Researcher: The starting design is a 70-residue minibinder against a bacterial MOSC domain-containing protein.

Target: MMTLNPDSPLATLLATLPRAGRVDWIGLRPARDVPMLEVAQAVAHADGGLFGDRYAGRNGRRGLTLIQAEHLPAIAALAGHAQVGPATLRRNLVVSGIPLIALKGRRFRIGEVELEGIAPCDPCSRMEDALGPGGYNAMRGHGGLCARIVHGGTLRLGDAVLAL

Starting design: MKKLKDGEIYVSKGDGYYIGLIKSEGSIYVIIQRLIKDESYFIYIKVPNEEVGREILEKIKEFLEELKKR

Here is the predicted structure of the unmutated complex.
């Protein structure tokens, strides 16, 4: 059987989230190799990206990139650093509280913006330059989530992140 | 027109373009952005202050409106 029974214990476990998430940090990528701009709000366009952000996804499949706040200390420790900032990892949003992996393949909302979790956001080779030798591997498995913007709107610091 | 607080953004949609202002870490940027076939093309212009930024934005809006008349 390829289809999960919606009433099974596994289906219930996969659907059950511990708490709503929160947007802790927002950044925009003005250009390749240019430092991110930290902002308090951003404007999301359906099937696109954030205004002022350099995105690189066909059909908007990488229109918004999120990283788990709770993973930042793990990445830093594995890369041999005391800490790592979200701008170094070049993700648009840092999200705490809600496990981002549970949003893969699922609709979710941040404030008024609706998204679909598409895929894990794998690190690119430039993370070796940003984090030092082994940095690419230090971020693997902790790179966060790539999402598509289904309904646009404004994202703000402190917005709740809720599965739909 | 309301002054931007740090981290705030103003966006205005034109015909085929988005234009706006961002304030980030005390710096003001004018942004002109166009979306072409799944790609975003844009420029960031760092300006000395919000007053200059708003003037540039208004002149760009005037120019875009003039192009519509052609």
């Amino acid at each position: 059987m390829m289809t999960l029974n919606p009433d099974s214990p596994l289906a219930t476990l996969l659907a059950t989230l511990p708490r709503a998430g929160r947007v802790d940090w927002i950044g925009l990528r003005p250009a390749r190799d240019v430092p991110m701009l930290e902002v308090a709000q951003a404007v999301a366009h359906a099937d696109g990206g954030l205004f002022g952000d350099r995105y690189a996804g066909r059909n908007g499949r990488r229109g918004l990139t999120l990283i788990q706040a709770e993973h930042l200390p793990a990445i830093a420790a594995l890369a041999g650093h005391a800490q790592v900032g979200p701008a170094t990892l070049r993700r648009n949003l840092v999200v705490s509280g809600i496990p981002l992996i549970a949003l893969k393949g699922r609709r979710f909302r941040i404030g008024e913006v609706e998204l679909e979790g598409i895929a894990p956001c794998d690190p690119c080779s430039r993370m070796e330059d940003a984090l030092g030798p082994g940095g690419y591997n230090a971020m693997r498995g902790h790179g966060g989530l790539c999402a598509r913007i289904v309904h646009g709107g404004t994202l703000r610091l402190g917005d709740a992140v809720l599965a739909l | 027109m309301k002054k931007l607080k740090d981290g705030e953004i103003y966006v205005s949609k034109g015909d085929g373009y988005y234009i706006g202002l961002i304030k980030s870490e005390g710096s003001i940027y004018v942004i002109i952005q166009r979306l072409i076939k799944d790609e975003s093309y844009f420029i960031y212009i760092k300006v000395p202050n919000e007053e200059v930024g708003r003037e540039i934005l208004e002149k760009i809006k005037e120019f875009l409106e003039e192009l519509k008349k052609r």

How does it sit?

Modeller: All structures and binding outcomes here are computed, and none has been measured. The binder lays four strands against the target. Its Ile9, Val11, Tyr18, Ile31 and Gln33 surround target Phe51, while its Phe42 and Tyr44 cover target loops around Pro30 and Gly52. Binder Gly7 forms backbone hydrogen bonds with target Ala40 and Gln41. Binder Ser24 bonds to the backbone of target Glu38, with binder Glu25 nearby. Each round makes substitutions in the best binder so far, the template.

Researcher: What are Tyr29 to Arg and Asp38 to Ser likely to do to binding?

Modeller: Likely nothing, so the template stays. Arginine rests against target Leu37 as tyrosine does, presumably through its hydrocarbon stem. Serine gives up faint contacts with target Tyr55, Gly57 and Asn59, and binder Tyr44 leaves target Leu37 and Gly52, with no evident net cost.

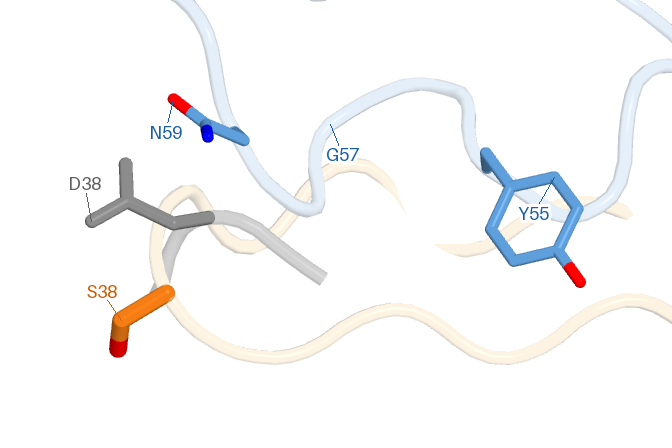
Asp38 to Ser, with the old side chain gray, the new one orange, and target Tyr55, Gly57 and Asn59 blue. Dashes in these pictures mark polar contacts in a single prediction; a bond that most other predictions lack is treated as absent in the text.

Researcher: Can Tyr18 to Phe with Ser24 to Ile be regarded as beneficial for engaging the target?

Modeller: No, the pair is predicted to be highly detrimental. In the template, Tyr18 lies against target His45 and Phe51, and Ser24 bonds to target Glu38. Both positions lose a hydroxyl, but the variant has no reliable placement to show which change matters.

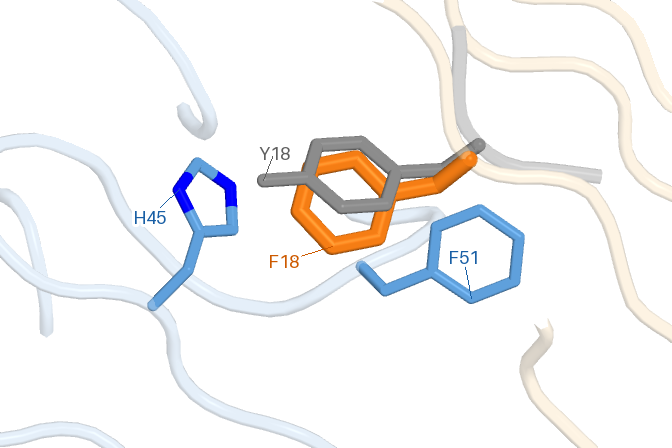
Tyr18 to Phe beside target His45 and Phe51.

Researcher: Say what Tyr18 to Phe with Ser24 to Leu does to the interaction.

Modeller: It greatly loosens the predicted interaction, again leaving the binder's position uncertain. Leucine, like isoleucine, has no side-chain hydrogen bond to offer target Glu38. That is a plausible cause, though the shared Phe18 could also be responsible.

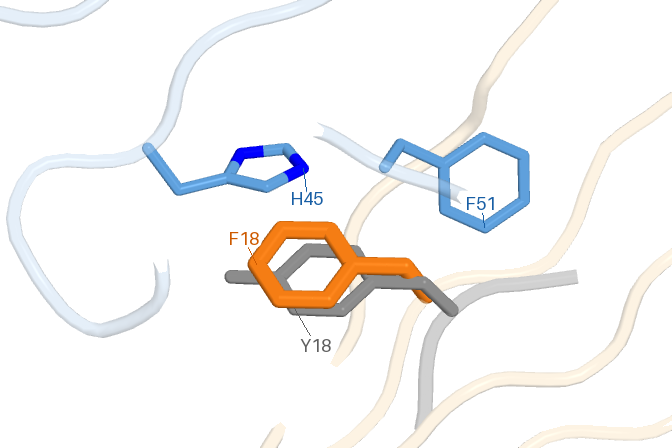
Tyr18 to Phe, with target His45 and Phe51.

Researcher: Would one anticipate a variant with Lys23 to His and Glu25 to Leu to bind less well than the template?

Modeller: No, one would anticipate better binding, and it becomes the template. Leu25 packs against target Glu38, probably relieving repulsion between neighbouring acids. His23 grazes target Glu38 and Val39, where lysine has no lasting contact. Binder Ile22 also gains target Leu37 and Phe51, while binder Tyr44 loses target Gly52. Neither substitution can be credited alone.

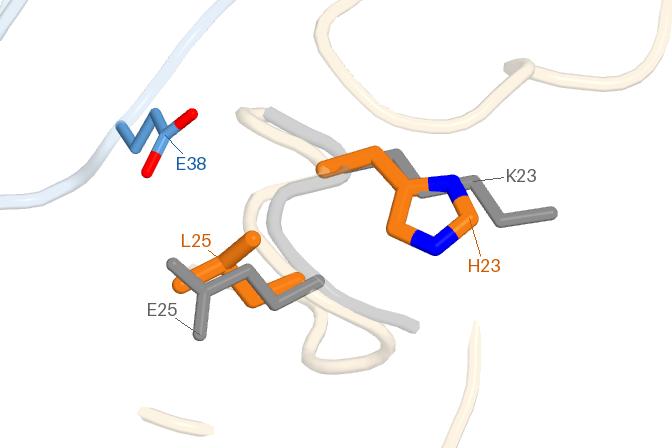
Glu25 to Leu and Lys23 to His near target Glu38.

Researcher: What are Gly7 to Ser, Ser24 to Pro and Asp38 to Val likely to do?

Modeller: Likely diminish binding sharply. The binder shifts, and Ser7 loses the backbone pairing with target Ala40 and Gln41. Pro24 touches target Leu37 and Val39 but cannot donate a hydrogen bond to target Glu38. Val38 loses the aspartate's contact with target Arg58.

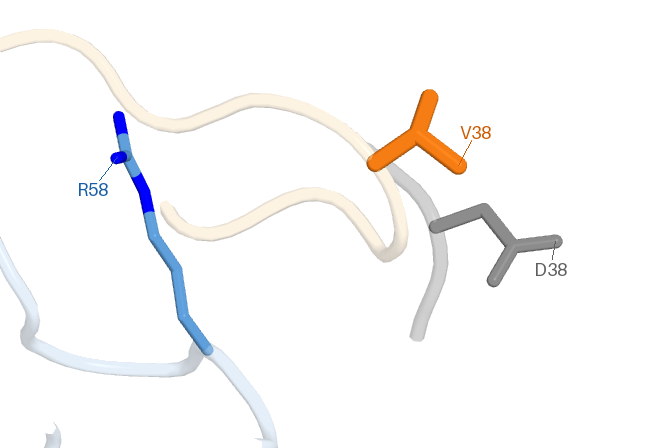
Asp38 to Val near target Arg58.

Researcher: Can Gly20 to Ala, Ser24 to Tyr and Asp38 to Val be considered beneficial?

Modeller: No, they are predicted to be very damaging, and no dependable complex emerges. Template Gly20 just reaches target Phe51, and Ser24 fits against target Leu37 and Glu38, so larger residues may crowd both sites. Valine also removes an acid beside target Arg58.

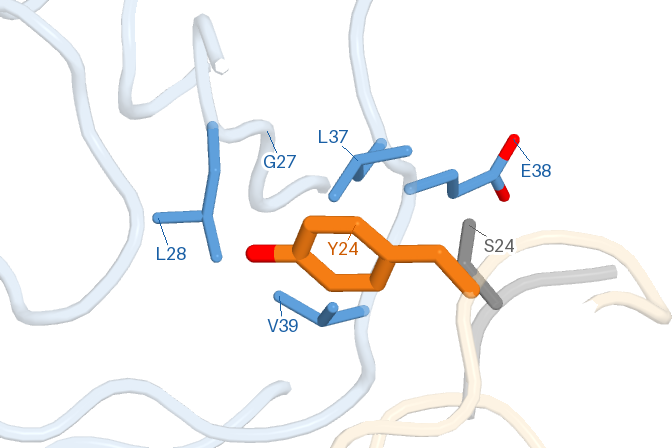
Ser24 to Tyr, laid onto the earlier pose, near target Leu28, Leu37, Glu38 and Val39.

Researcher: Say what Gly7 to Tyr and Asp38 to Trp do to the interaction.

Modeller: They loosen it greatly in the prediction. Tryptophan spreads over target Gly57, Arg58 and Asn59, hydrogen bonding to the last. But Tyr7 loses the backbone pairing, and binder Val11 leaves target Val43 and Phe51. Extra contact at the edge apparently cannot make up for those losses.

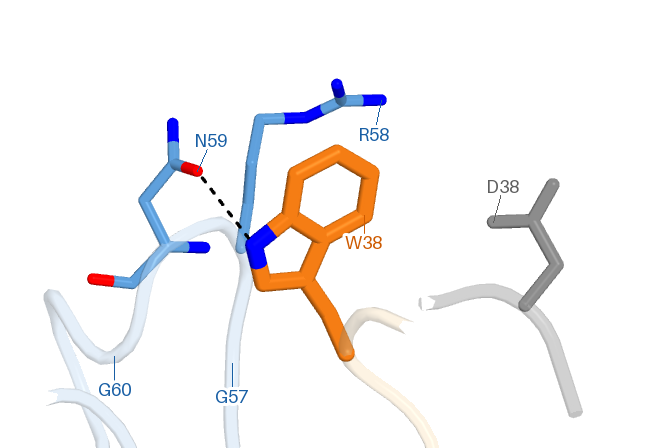
Asp38 to Trp near target Gly57, Arg58 and Asn59, with the old binder laid onto the new pose.

Researcher: Would one anticipate weaker binding with Tyr10 to Glu and Tyr29 to Gln?

Modeller: No, comparable binding is anticipated, and the template stays. Position 10 loses only a glancing contact with target Phe51. Gln29 still meets target Leu37, as tyrosine and arginine do, suggesting that this contact needs no aromatic ring.

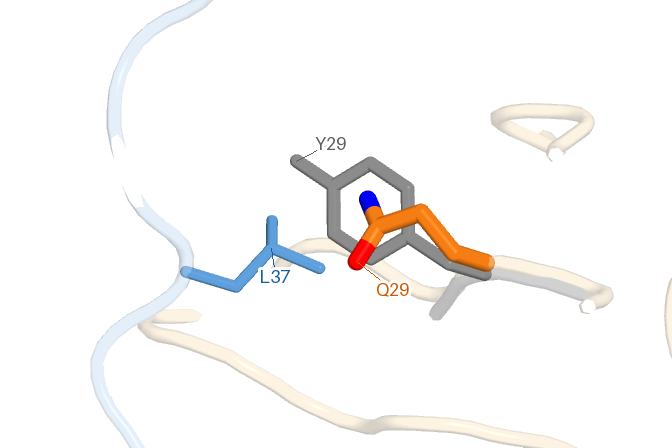
Tyr29 to Gln beside target Leu37.

Researcher: What are Ile9 to Val, Leu25 to Lys and Phe42 to Ile likely to do to binding?

Modeller: Likely enhance it, and all three enter the template. Lys25 keeps the packing against target Glu38 and adds a salt bridge. Val9 still touches target Gln41 and Phe51, though its backbone bond to Gln41 goes. Ile42 covers target Pro30, Gly52, Asp53 and Arg54, as phenylalanine does. Charge pairing is an attractive explanation, but this round does not isolate it.

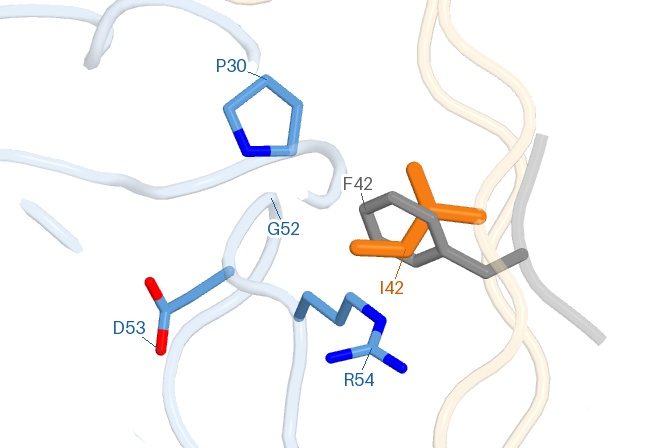
Phe42 to Ile against target Pro30, Gly52, Asp53 and Arg54.

Researcher: Can Gly7 to Asn with Lys25 to Asp be regarded as beneficial?

Modeller: No, it is predicted to be detrimental. Asp25 gives up the salt bridge and returns a negative charge to the vicinity of target Glu38. Asn7 bonds to the backbone of target Gln41, but glycine's backbone pairing is gone. Either change could contribute.

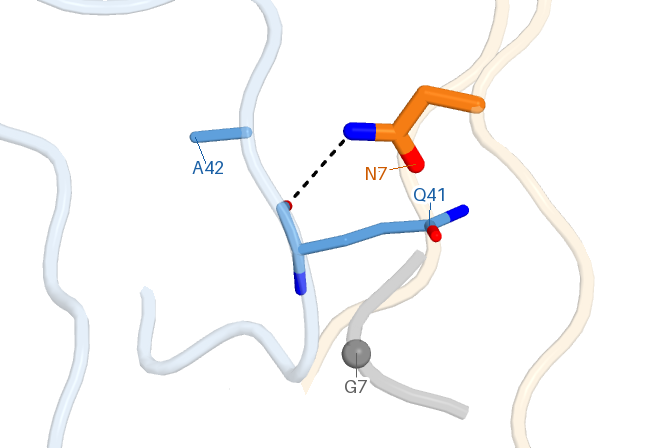
Gly7 to Asn near target Gln41 and Ala42, with the old binder laid onto the new pose.

Researcher: Say what Gly20 to Ala and Asp38 to Ala do to the interaction.

Modeller: They loosen the modelled interaction severely. Ala38 loses the aspartate's hydrogen bond to the backbone of target Asn59. Position 20 loses its light touch on target Phe51, and binder Val9 and Ile22 leave that ring too. Even a methyl group may disturb this packing, though the two effects cannot be separated.

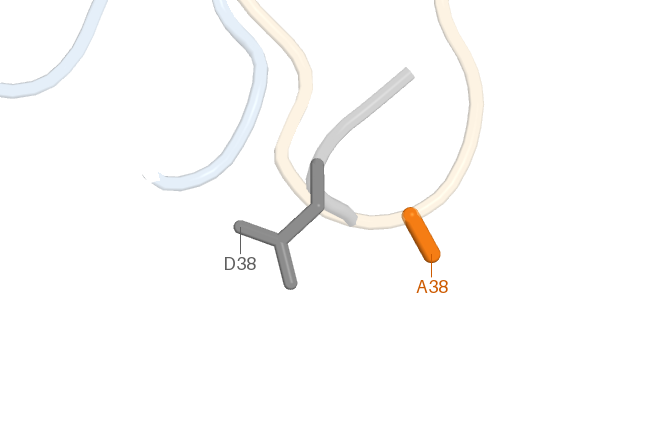
Asp38 to Ala, with the old binder laid onto the new pose and no target residue near enough to draw.

Researcher: Would one anticipate weaker binding with Gly20 to Tyr, Ile31 to Asp and Gln33 to Tyr?

Modeller: Yes, far weaker binding is anticipated, with no trustworthy placement. All three template residues border target Phe51, and Gln33 also bonds to the backbone of target Gly52 and Asp53. Two bulky rings and a charge probably suit this snug, greasy site poorly.

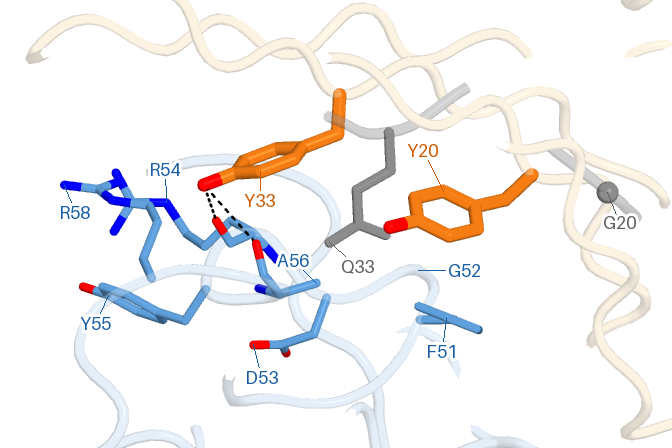
Gln33 to Tyr and Gly20 to Tyr near target Phe51, Gly52, Asp53 and Tyr55.

Researcher: What are Gly7 to Thr and Leu35 to Asp likely to do?

Modeller: Likely diminish binding a great deal. Thr7 touches target Val43 but loses the backbone pairing, like the other replacements for this glycine, whose size or flexibility may be needed. Asp35 abandons leucine's packing against the ring of target Tyr55.

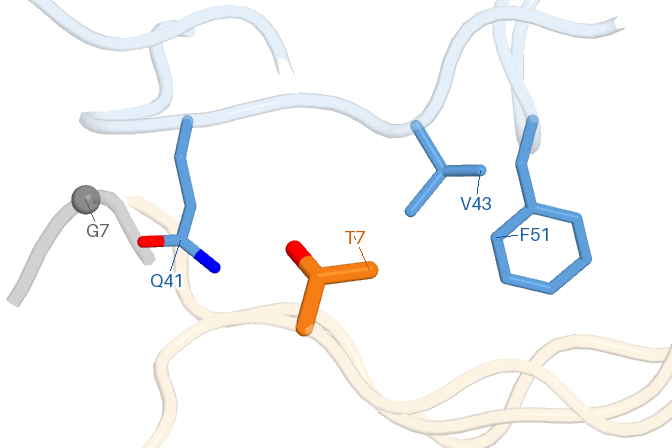
Gly7 to Thr near target Gln41, Val43 and Phe51, with the old binder laid onto the new pose.

Researcher: Can Lys3 to Glu, Lys13 to Glu and Leu35 to Ile be counted as beneficial?

Modeller: No, they are predicted to be inconsequential and are not kept. Positions 3 and 13 make no stable target contact with either charge. Ile35 trades target Tyr55 for a brush with target Ala56, so leucine's contact seems dispensable.

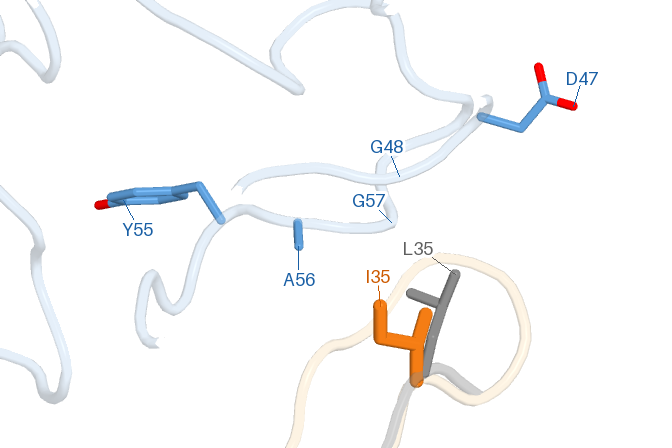
Leu35 to Ile near target Gly48, Tyr55 and Ala56.

Researcher: Say what Val11 to Tyr, Gly20 to Ala and Ile22 to Arg do to the interaction.

Modeller: They are expected to loosen it drastically, and the binder cannot be placed reliably. Template Val11 and Ile22 press on target Phe51, with Gly20 close by, and Val11 also meets target Val43. Added bulk and charge plausibly disrupt that nonpolar cluster.

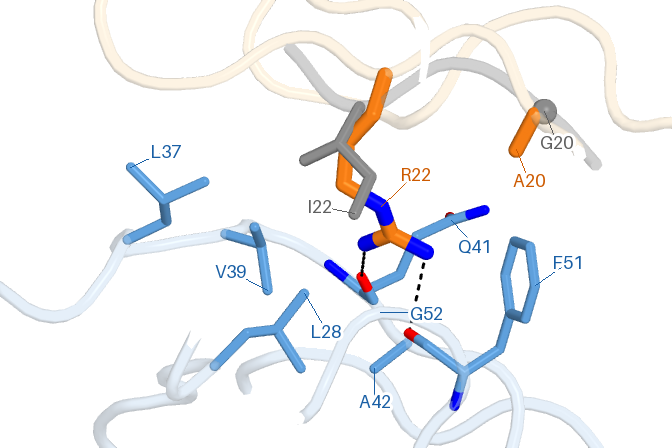
Ile22 to Arg and Gly20 to Ala near target Leu37, Val39 and Phe51.

Researcher: Would one anticipate weaker binding with Ile19 to Leu, His23 to Leu and Ile31 to His?

Modeller: Yes, much weaker binding is anticipated. Position 19 loses a marginal contact with target Phe51, and position 23 still grazes target Glu38 and Val39. His31 keeps target Phe51 and adds Gly52, while binder Ile42 and Tyr44 lose target Pro30 and Val34, respectively. Histidine may be too polar here, but the contacts do not explain so large a drop.

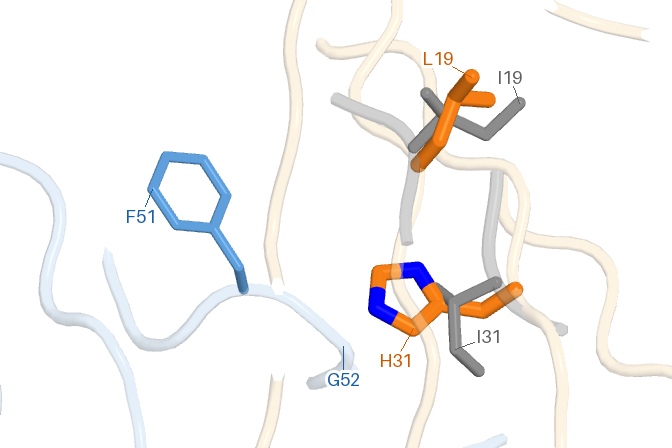
Ile31 to His and Ile19 to Leu near target Phe51 and Gly52.

Researcher: What are Ser24 to Leu and Leu35 to Thr likely to do to binding?

Modeller: Likely diminish it greatly. Leu24 keeps target Leu37 but loses the hydrogen bond to target Glu38, and binder Lys25 loses its salt bridge too. Thr35 replaces packing with a hydrogen bond at target Tyr55. One inference is that serine helps hold the neighbouring lysine in place.

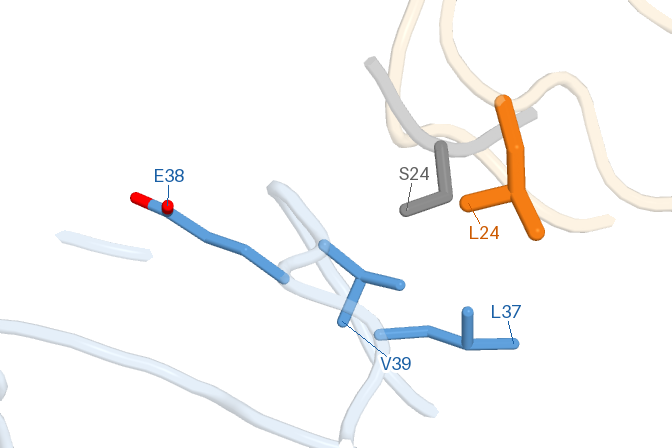
Ser24 to Leu beside target Leu37, Glu38 and Val39.

Researcher: Can Ile31 to Val with Leu35 to Ile be regarded as beneficial?

Modeller: No, the predicted effect is negligible, and the template stays. Val31 preserves nonpolar packing on target Phe51, while Ile35 moves from target Tyr55 to Gly48. Target Pro30 and Val34 lose the same contacts as in the His31 variant, although here binder Tyr44 gains target Leu37 and Gly52, which may compensate.

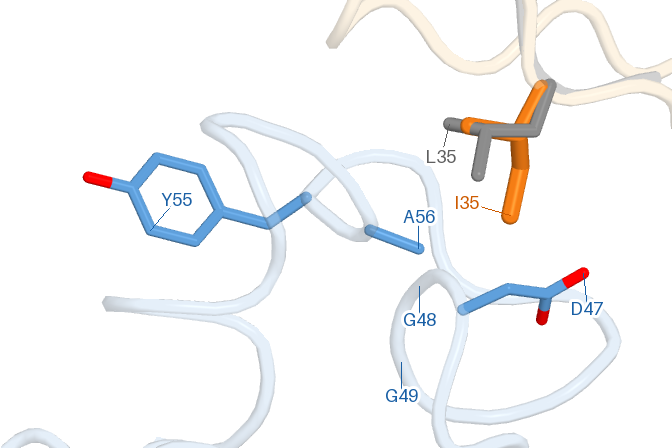
Leu35 to Ile with target Asp47, Gly48 and Tyr55.

Researcher: Say what Ile42 to Val and Ile43 to Val do to the interaction.

Modeller: Nothing notable; the predicted interaction holds, and the template is unchanged. Val42 keeps target Pro30 and Arg54 but no longer reaches Gly52 and Asp53, suggesting that a small nonpolar side chain suffices. Position 43 has no persistent target contact either way.

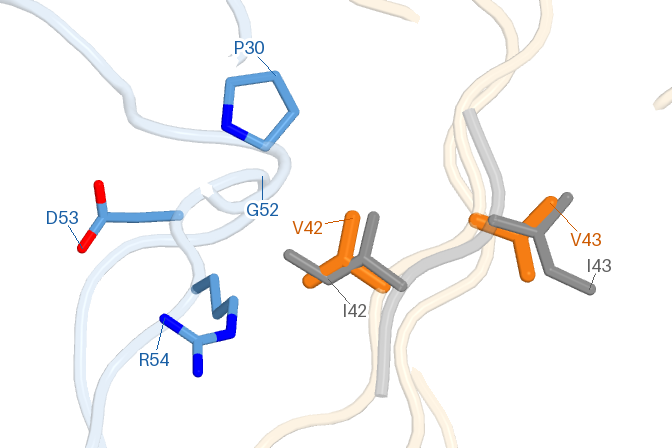
Ile42 to Val and Ile43 to Val, with target Pro30, Gly52, Asp53 and Arg54.

Researcher: Which design is best overall?

Modeller: The one carrying Ile9 to Val, Lys23 to His, Glu25 to Lys and Phe42 to Ile. It is predicted to bind far better than the start, with a confidently modelled interface.

Final design: MKKLKDGEVYVSKGDGYYIGLIHSKGSIYVIIQRLIKDESYIIYIKVPNEEVGREILEKIKEFLEELKKR

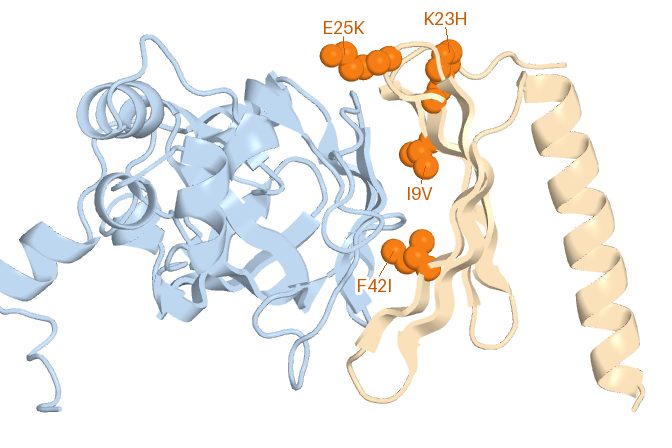
The final complex, with the target pale blue, the binder pale orange and side chains that differ from the start as orange spheres.

Researcher: What does this target want from a binder?

Modeller: The predictions favor a close, mostly nonpolar cradle for target Phe51, built from binder Val9, Val11, Tyr18, Ile22 and isoleucine or valine at 31. Binder Gly20 appears to leave room, and binder Gln33 adds hydrogen bonds to the adjoining target backbone.

Around that centre, they favor binder Gly7 for backbone pairing with target Ala40 and Gln41, and a small hydrogen-bonding Ser24 followed by a positive Lys25 at target Glu38. Binder positions 42 and 44 cover target Pro30, with isoleucine or valine sufficient at 42. Binder position 29 accepts varied long side chains, 35 accepts leucine or isoleucine, and 38 tolerates serine in the starting design.

They disfavor replacing binder Gly7, Gly20 or Ser24, placing an acid opposite target Glu38, and adding bulk or charge around target Phe51. Since every round combines substitutions, these preferences remain inferences, strongest where the same pattern recurs across different variants.